Nanobody edits against a bacterial antibiotic biosynthesis monooxygenase

Target, antibiotic biosynthesis monooxygenase: MIQVIASISYDSSKSDELREILNWIVPLVHAEAGCRKYLPTVDCPMGLAIQETDSRVFTMVEEWEDEASLQAHLAAPHMDEFRERVQGIVTGVTVKVLKDF

Starting nanobody, numbered sequentially along the chain: EVQLVESGGGLVQPGGSLRLSCTASGMIFNLVGMGWYRQAPGNQRELAATIFSNGNTLYADSVKGRFTISRDKNTVYLQMNSLKPEDTAVYYCHLLIFRPSVGFLSYWGQGTQVTVSS

Structure prediction before any mutation:
């Protein structure tokens, strides 16, 4: 089981457009073999001193059965279309690919 | 700018072989993978094979055991053996890279026709 945490910076003036793109892509990713979770999230402020927040970042929380499933996801044609649609909206990406401790 | 130059397509009889090649040139950073997608008339483009930067390979079920992907730096090769009429398609070279400022970026070749017919 592979966990992915992607921190995605975006142009907040285009948040409605981004939401429409995410609504379109999420069902397609859920239909991929080996996709267990693919969830766009935003900060839930809890008032914790250690909690980091950034309203210009959304976090994609993902779970994949194995490395092969994640690699197939990266190669999927609908992900190529997603990348084209978010050009000019997404301004930065960092990714953690994680396994059980 | 990135350019992809493909070669090796053509007409072949069933059971025959072809070898495709694709060279990527330009400024290529943080290579994620290179591969081949194909599109037959009336169908959507589908993955045939890809090789990732860590050396892992991914094949469509329909080509496993007949196709072999390999990479030497920025050149990817697809050895296609035991070709069937169902393999007839336009084959597109694909390059996937990562740039932290924009994320993943895909580049596509112009496509090369492979025709398997008696």
């Amino acid at each position: 089981m592979i966990q992915v945490i992607a921190s995605i910076s975006y142009d907040s003036s285009k948040s409605d457009e981004l939401r429409e793109i995410l609504n379109w892509i999420v069902p397609l990713v859920h239909a991929e073999a080996g996709c267990r979770k693919y969830l766009p999230t935003v900060d839930c402020p809890m008032g914790l001193a250690i909690q980091e927040t950034d309203s210009r970042v959304f976090t994609m929380v993902e779970e994949w059965e194995d490395e092969a499933s994640l690699q197939a996801h990266l190669a999927a044609p609908h992900m190529d279309e997603f990348r084209e649609r978010v050009q000019g909206i997404v301004t930065g990406v960092t990714v953690k690919v994680l396994k059980d401790f | 700018e990135v350019q992809l130059v493909e070669s090796g397509g053509g007409l072949v009889q069933p059971g025959g072989s072809l070898r495709l090649s694709c060279t990527a040139s330009g400024m290529i950073f943080n290579l994620v993978g290179m591969g081949w997608y194909r599109q037959a008339p009336g169908n959507q483009r589908e993955l045939a094979a890809t090789i990732f930067s860590n050396g892992n390979t991914l094949y469509a079920d329909s080509v496993k055991g007949r196709f072999t992907i390999s990479r030497d730096k920025n050149t990817v090769y697809l050895q296609m053996n035991s070709l069937k009429p169902e393999d007839t398609a336009v084959y597109y070279c694909h390059l996937l890279i990562f740039r932290p400022s924009v994320g993943f970026l895909s580049y596509w070749g112009q496509g090369t026709q492979v025709t398997v017919s008696s």

All structures and binding effects here come from computer modelling, and none has been measured.

1. If the starting nanobody, our current lead, acquires S101H, which way does predicted binding move? Downward, so the edit is dropped. S101 in CDR3 only grazes target V90, T91 and G92, and the histidine variant cannot be placed reliably. A ring may be too bulky here, though such faint contacts explain little.

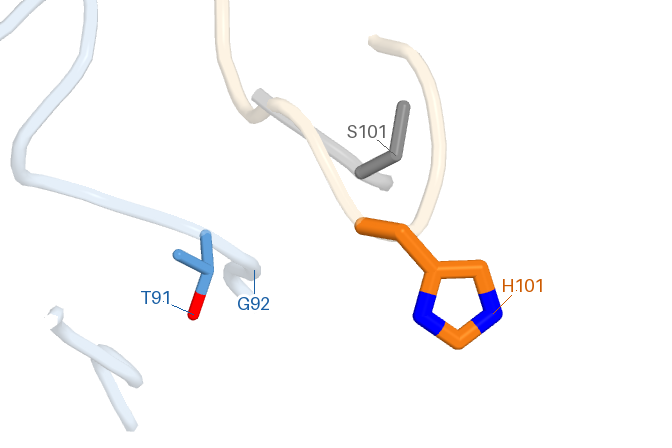
Close-up of S101H by target T91 and G92, with the old side chain gray, the new one orange and target residues blue. Dashes in these pictures mark polar contacts in a single prediction; some don't hold up in repeat predictions, and the text doesn't count them.

2. How does T50R/F52D/L105F affect the computed favourability of binding? It falls sharply, and the binding position becomes uncertain. In the current lead, F52 in CDR2 rests against target Q71, T50 has no steady partner, and L105 in CDR3 brushes target R83. Trading the ring for a charge may hurt, but no edit is isolated.

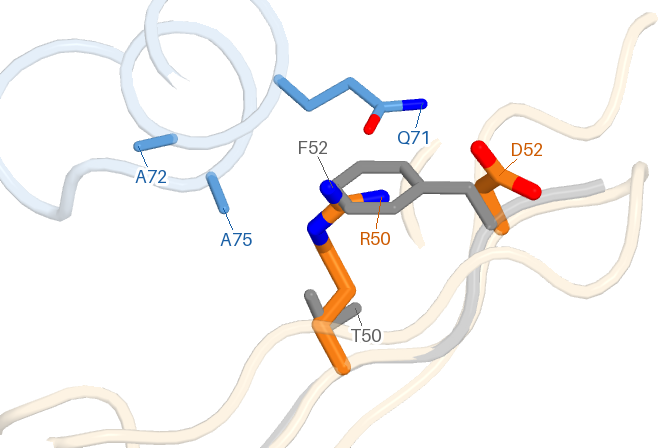
T50R and F52D laid onto the earlier design's pose, with target Q71, A72 and A75.

3. Is predicted binding increased, decreased or unchanged by F98W/R99K/L105K? Decreased, with no dependable model of the complex. Of these CDR3 residues, only F98 makes a firm contact, against V93 on a target strand. Tryptophan may be too large there, or K105 may be repelled by target R83.

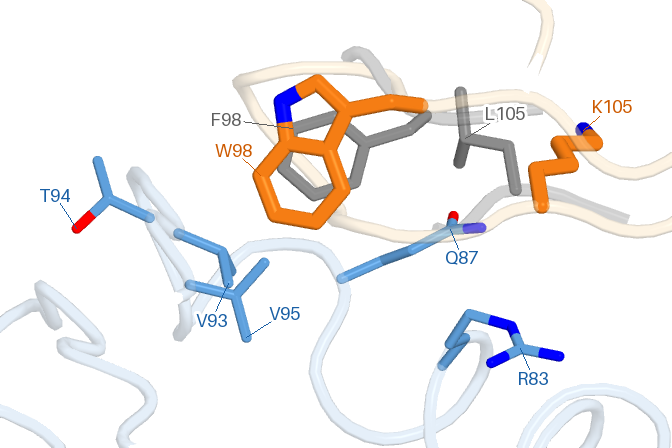
F98W and L105K with target R83, Q87, V93, T94 and V95.

4. Does the model foresee gain, loss or no change from L96Y? A large loss. L96 in CDR3 makes a hydrophobic contact with L74 on a target helix, while the tyrosine variant finds no clear placement. The spot probably lacks room for a longer ring with a polar tip.

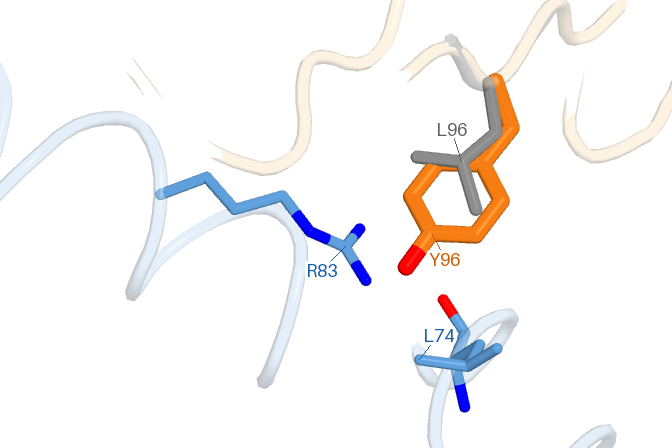
L96Y laid onto the earlier design's pose, with target L74 and R83.

5. Going by the prediction, would I regret ordering F104D? Probably, as modelled binding gets far worse and the docking becomes unreliable. F104 in CDR3 lies against target L74 and R83. Aspartate could in principle pair with the arginine, but it likely cannot replace the ring's broad nonpolar surface.

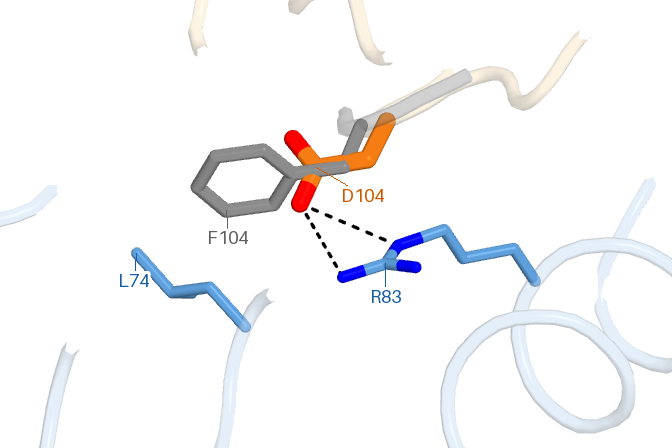
F104D with target L74 and R83.

6. Where is N54D predicted to land relative to the current lead? Below it, without a trustworthy pose. N54 in CDR2 hydrogen-bonds to target E67. Aspartate keeps the shape but loses the amide donor and puts one negative charge beside another, which plausibly explains the drop.

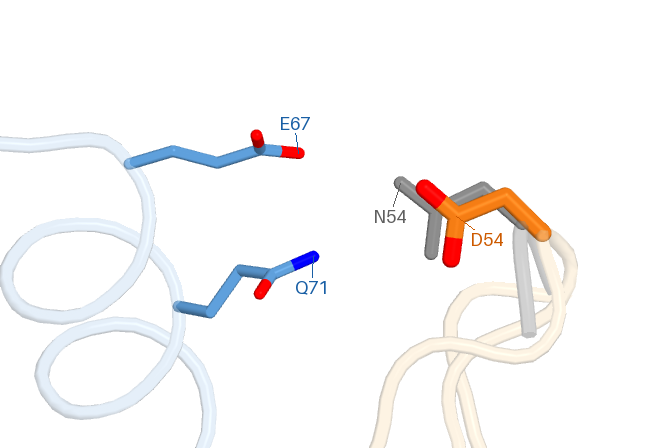
N54D laid onto the earlier design's pose, with target E67 and Q71.

7. If the current lead acquires T50I, which way does predicted binding move? Upward, and this variant becomes the current lead. T50 has no steady contact, whereas I50 meets target A75, probably because its larger, nonpolar side chain suits the alanine's methyl group. Binder N54 and N56 also gain hydrogen bonds to target Q71. The gain comes despite binder Y37 losing its packing against target A75, and binder S106 and W108 losing hydrogen bonds to target R83 and D80, respectively.

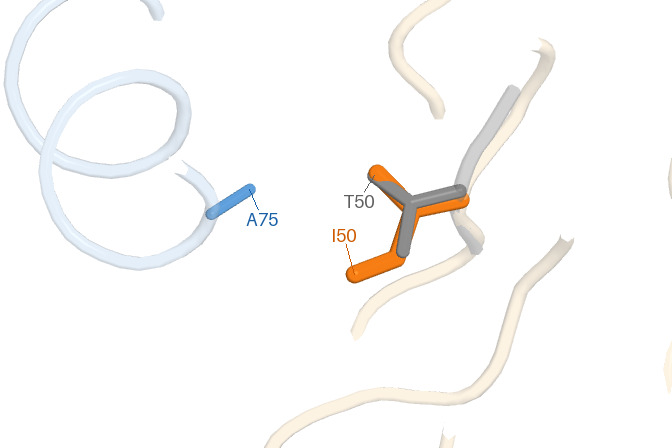
T50I with target A75.

8. What does F52H/L58F/F104I do to the computed favourability of binding? It drops steeply, and the model cannot settle on a complex. Three packing residues change together: F52 against target Q71, L58 in CDR2 against target A72, and F104 against target L74 and R83. Any of them could be responsible.

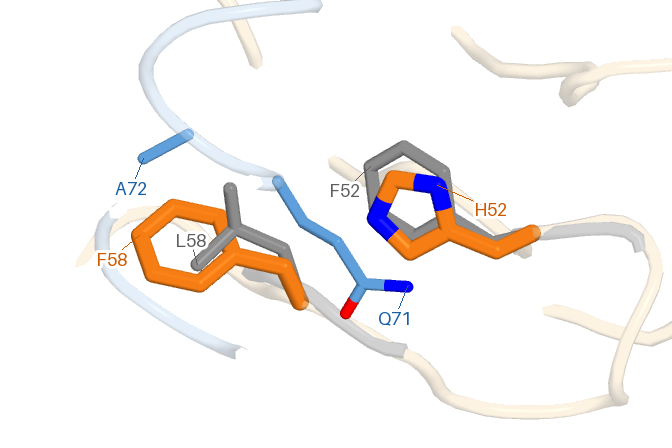
L58F and F52H laid onto the earlier design's pose, with target Q71 and A72.

9. Does V32P/L58Q increase, decrease or preserve predicted binding? It greatly decreases it, leaving the placement in doubt. V32 in CDR1 only skims target L74, but proline could distort the loop. Glutamine at 58 also replaces a hydrophobic partner for target A72 with a polar one.

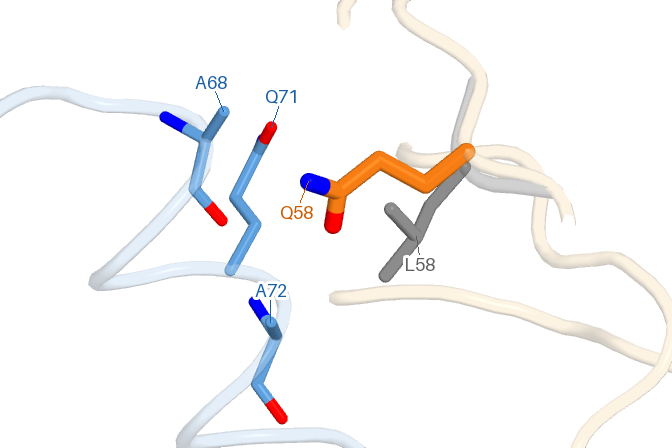
L58Q laid onto the earlier design's pose, with target A68, Q71 and A72.

10. Is it gain, loss or no change in the model for L58F/F98M/L105Y? A heavy loss, with no reliable structure to inspect. In the current lead, L58 touches target A72, F98 covers target V93 and V95, and L105 is just within reach of target Q87. Crowding at 58 or losing the ring at 98 are possible causes.

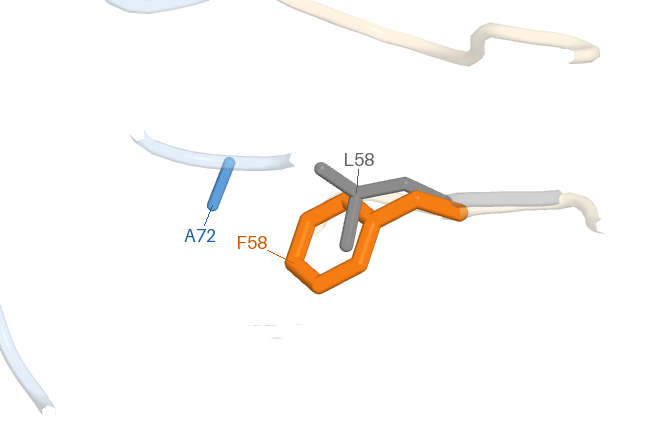
L58F laid onto the earlier design's pose, with target A72.

11. Would the prediction make me regret ordering L58V/S101T/L105I? Probably, since computed binding is much worse. T101 gains a main-chain hydrogen bond with target G92, but the shorter V58 only grazes target A68, Q71 and A72, and I105 has no steady contact. The new bond apparently fails to offset the looser packing.

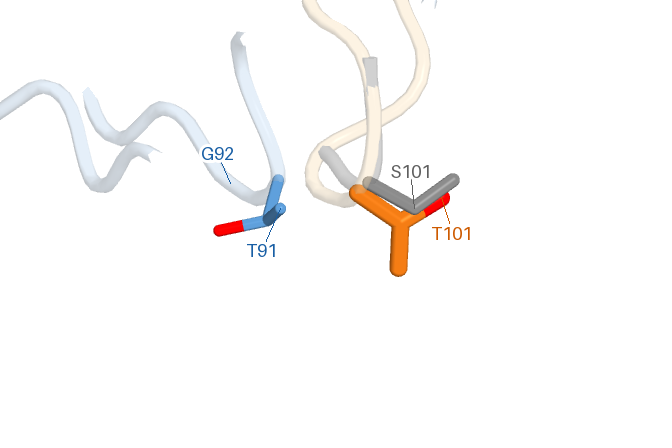
S101T with target T91 and G92.

12. Where does the model put F52Y/L58I relative to the current lead? About on par, so neither edit is kept. The pose shifts: Y52 still lies against target Q71 and adds a hydrogen bond to it, while residue 58 moves from target A72 to E67 and A68. Binder Y37 gains a hydrogen bond to target Q71 but loses one to target A75, and binder N54 and N56 lose theirs to Q71. These exchanges may cancel out.

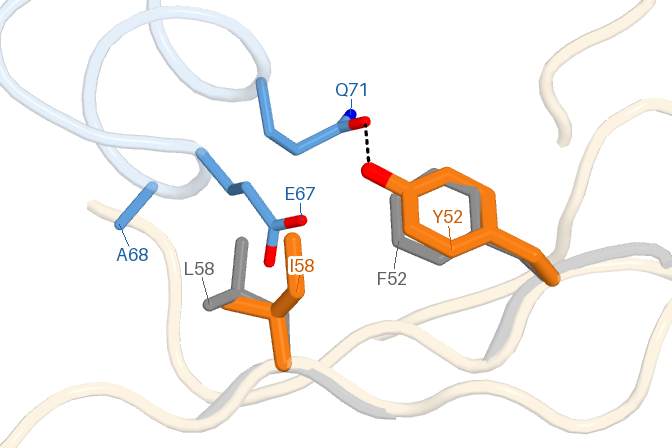
L58I and F52Y with target E67, A68 and Q71, the old binder laid onto the new pose.

13. If the current lead acquires F29L/G33P/P100K, which way does predicted binding move? Far downward, with no credible docking. F29 and G33 in CDR1 have no steady target contact, while P100 in CDR3 bonds backbone to backbone with target V93. A rigid proline in place of glycine could disturb the nanobody's own shape, but this round cannot separate the edits.

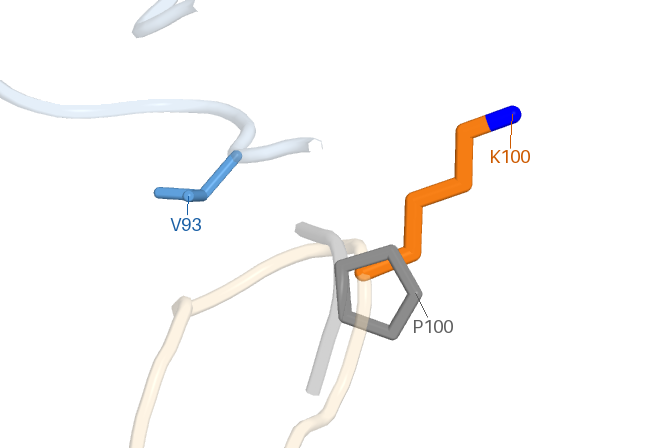
P100K with target V93.

14. How does F52Y/P100K affect the computed favourability of binding? It goes up, and both edits join T50I in the current lead. K100 keeps the main-chain bond with target V93, and the hydroxyl-bearing Y52 hydrogen-bonds to target Q71. As the pose shifts, binder Y37 trades its bond to the backbone of target A75 for bonds to Q71 and its backbone, while binder N54 and N56 let go of Q71. Neither edit earns sole credit, but the result casts suspicion on the CDR1 edits in round 13.

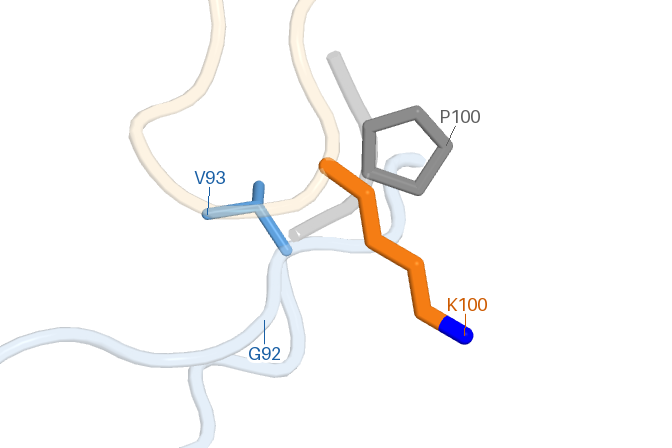
P100K with target G92 and V93.

15. Is predicted binding increased, decreased or unchanged by N30G? Essentially unchanged, so the current lead stays. Neither asparagine nor glycine at this CDR1 position makes steady contact with the target, which likely explains the indifference.

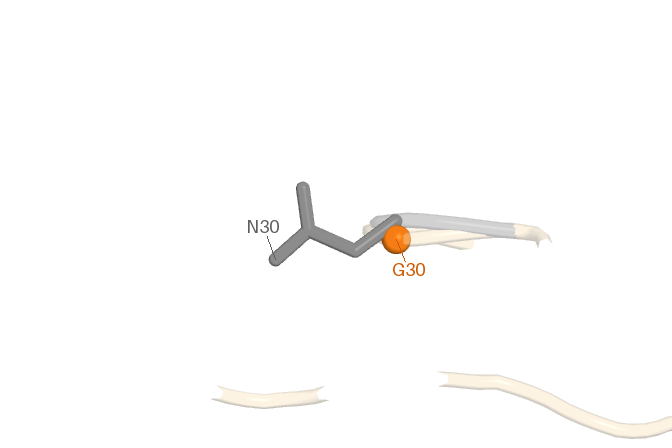
N30G, with no target residue close enough to be drawn.

16. Should we expect gain, loss or no change from Y52M/S106I? A predicted loss. In CDR3, I106 sits against target L74, A75 and R83, making firmer contact than serine did. However, M52 touches target Q71 without hydrogen-bonding to it, and binder Y37 loses a bond to Q71 while binder L47 and I50 lose their packing there. The cluster around Q71 seems to matter more than the added contact.

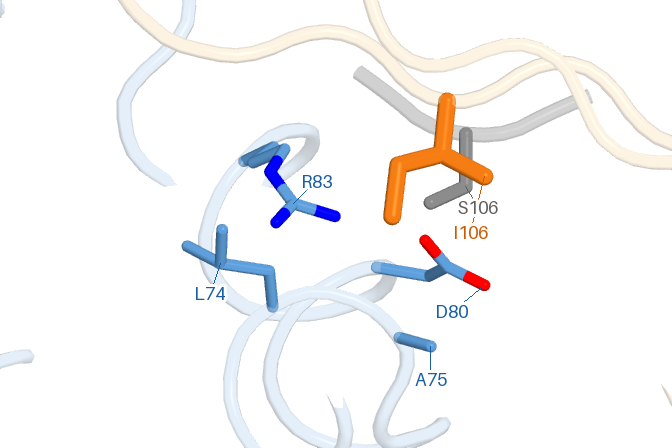
S106I with target L74, A75, D80 and R83.

17. On the model's evidence, would I regret ordering N30G/G33S/R99K? No, predicted binding improves, and all three edits enter the current lead. S33 supplies a hydrogen bond to target Q71 that glycine did not, while positions 30 and 99 still lack steady contacts. Binder Y52, L58 and H94 gain packing against target Q71, A68 and A75, respectively. With N30G neutral alone, G33S is the likeliest contributor, though it is not separated from the others.

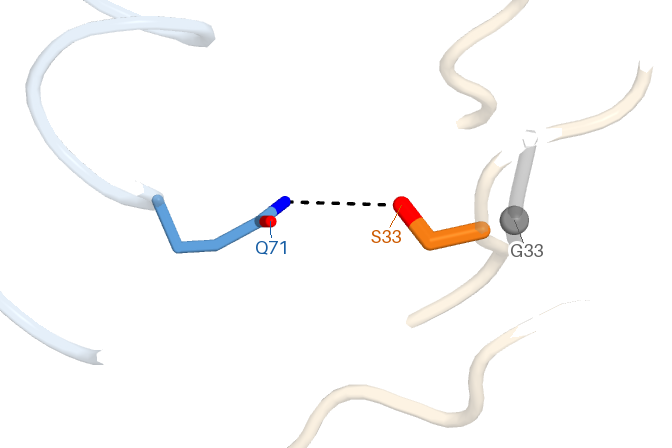
G33S with target Q71.

18. Where is L58I/L96Y/S101G predicted to land relative to the current lead? Far below it, and its position on the target is unresolved. In the current lead, L58 spans target E67, A68 and Q71, L96 meets target L74, and S101 skims target V90 to G92. L96Y is the main suspect, given its large loss alone in round 4.

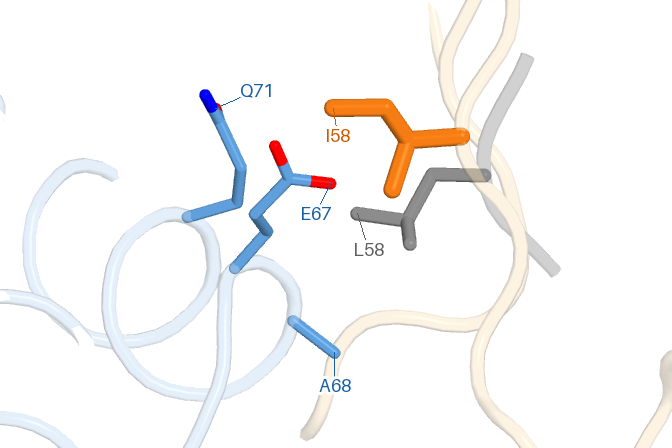
L58I with target E67, A68 and Q71.

19. If the current lead acquires F104L, which way does predicted binding move? Sharply downward, so phenylalanine stays. F104 lies against target L74, and its backbone hydrogen-bonds to target R83, whereas leucine only packs against R83. Binder S106 gains a bond to target D80, but binder F98 loses target V95 and binder K100 loses its backbone bond with target V93. The ring probably helps hold CDR3 in place, which hydrophobicity alone does not achieve.

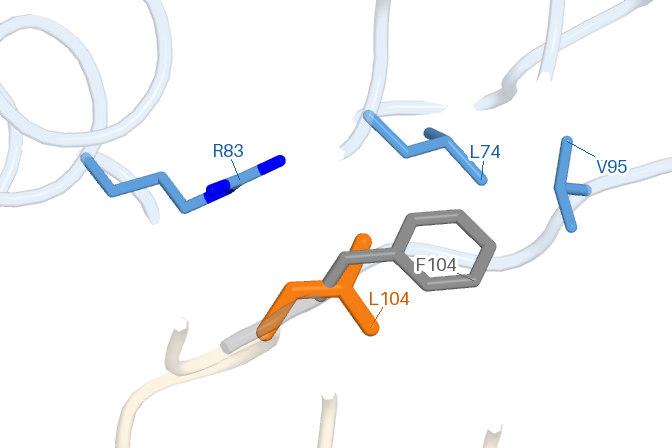
F104L with target L74, R83 and V95.

The best design comes from round 17 and carries N30G/G33S/T50I/F52Y/R99K/P100K. It is predicted to bind far better than the start, with a confidently modelled interface.

Final nanobody: EVQLVESGGGLVQPGGSLRLSCTASGMIFGLVSMGWYRQAPGNQRELAAIIYSNGNTLYADSVKGRFTISRDKNTVYLQMNSLKPEDTAVYYCHLLIFKKSVGFLSYWGQGTQVTVSS

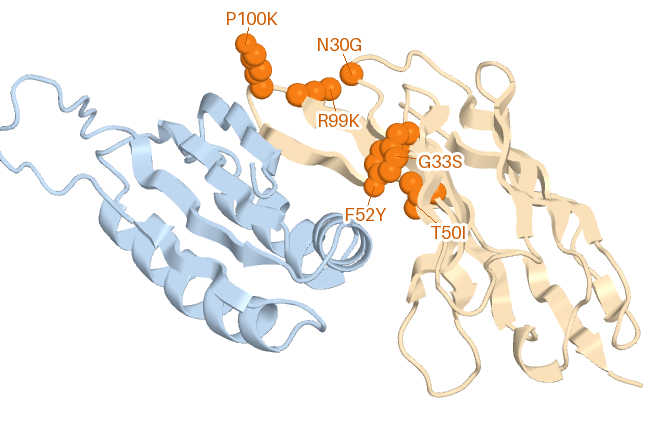
The whole final complex, with the target pale blue, the binder pale orange and side chains that differ from the start as orange spheres.

The predictions favor a binder that surrounds Q71 on the target's helical surface. Small or aromatic hydroxyl side chains, binder S33, Y37 and Y52, hydrogen-bond to it, while aliphatic L47, I50 and L58 pack against it. Binder L58 also reaches target E67 and A68, and the rings of binder Y37, H94 and W108 cover target A75.

In CDR3, the predictions favor leucine at 96 and phenylalanine at 104 against target L74. Binder F98 covers target V93 and V95, and the main chain at 100 bonds to V93 with either proline or lysine.

The single edits argue against tyrosine at 96, aspartate or leucine at 104, histidine at 101 and, in the starting pose, an acid at 54 beside target E67. Prolines in CDR1 and replacements for L58 or F98 bring no predicted gain, although they appear only alongside other edits.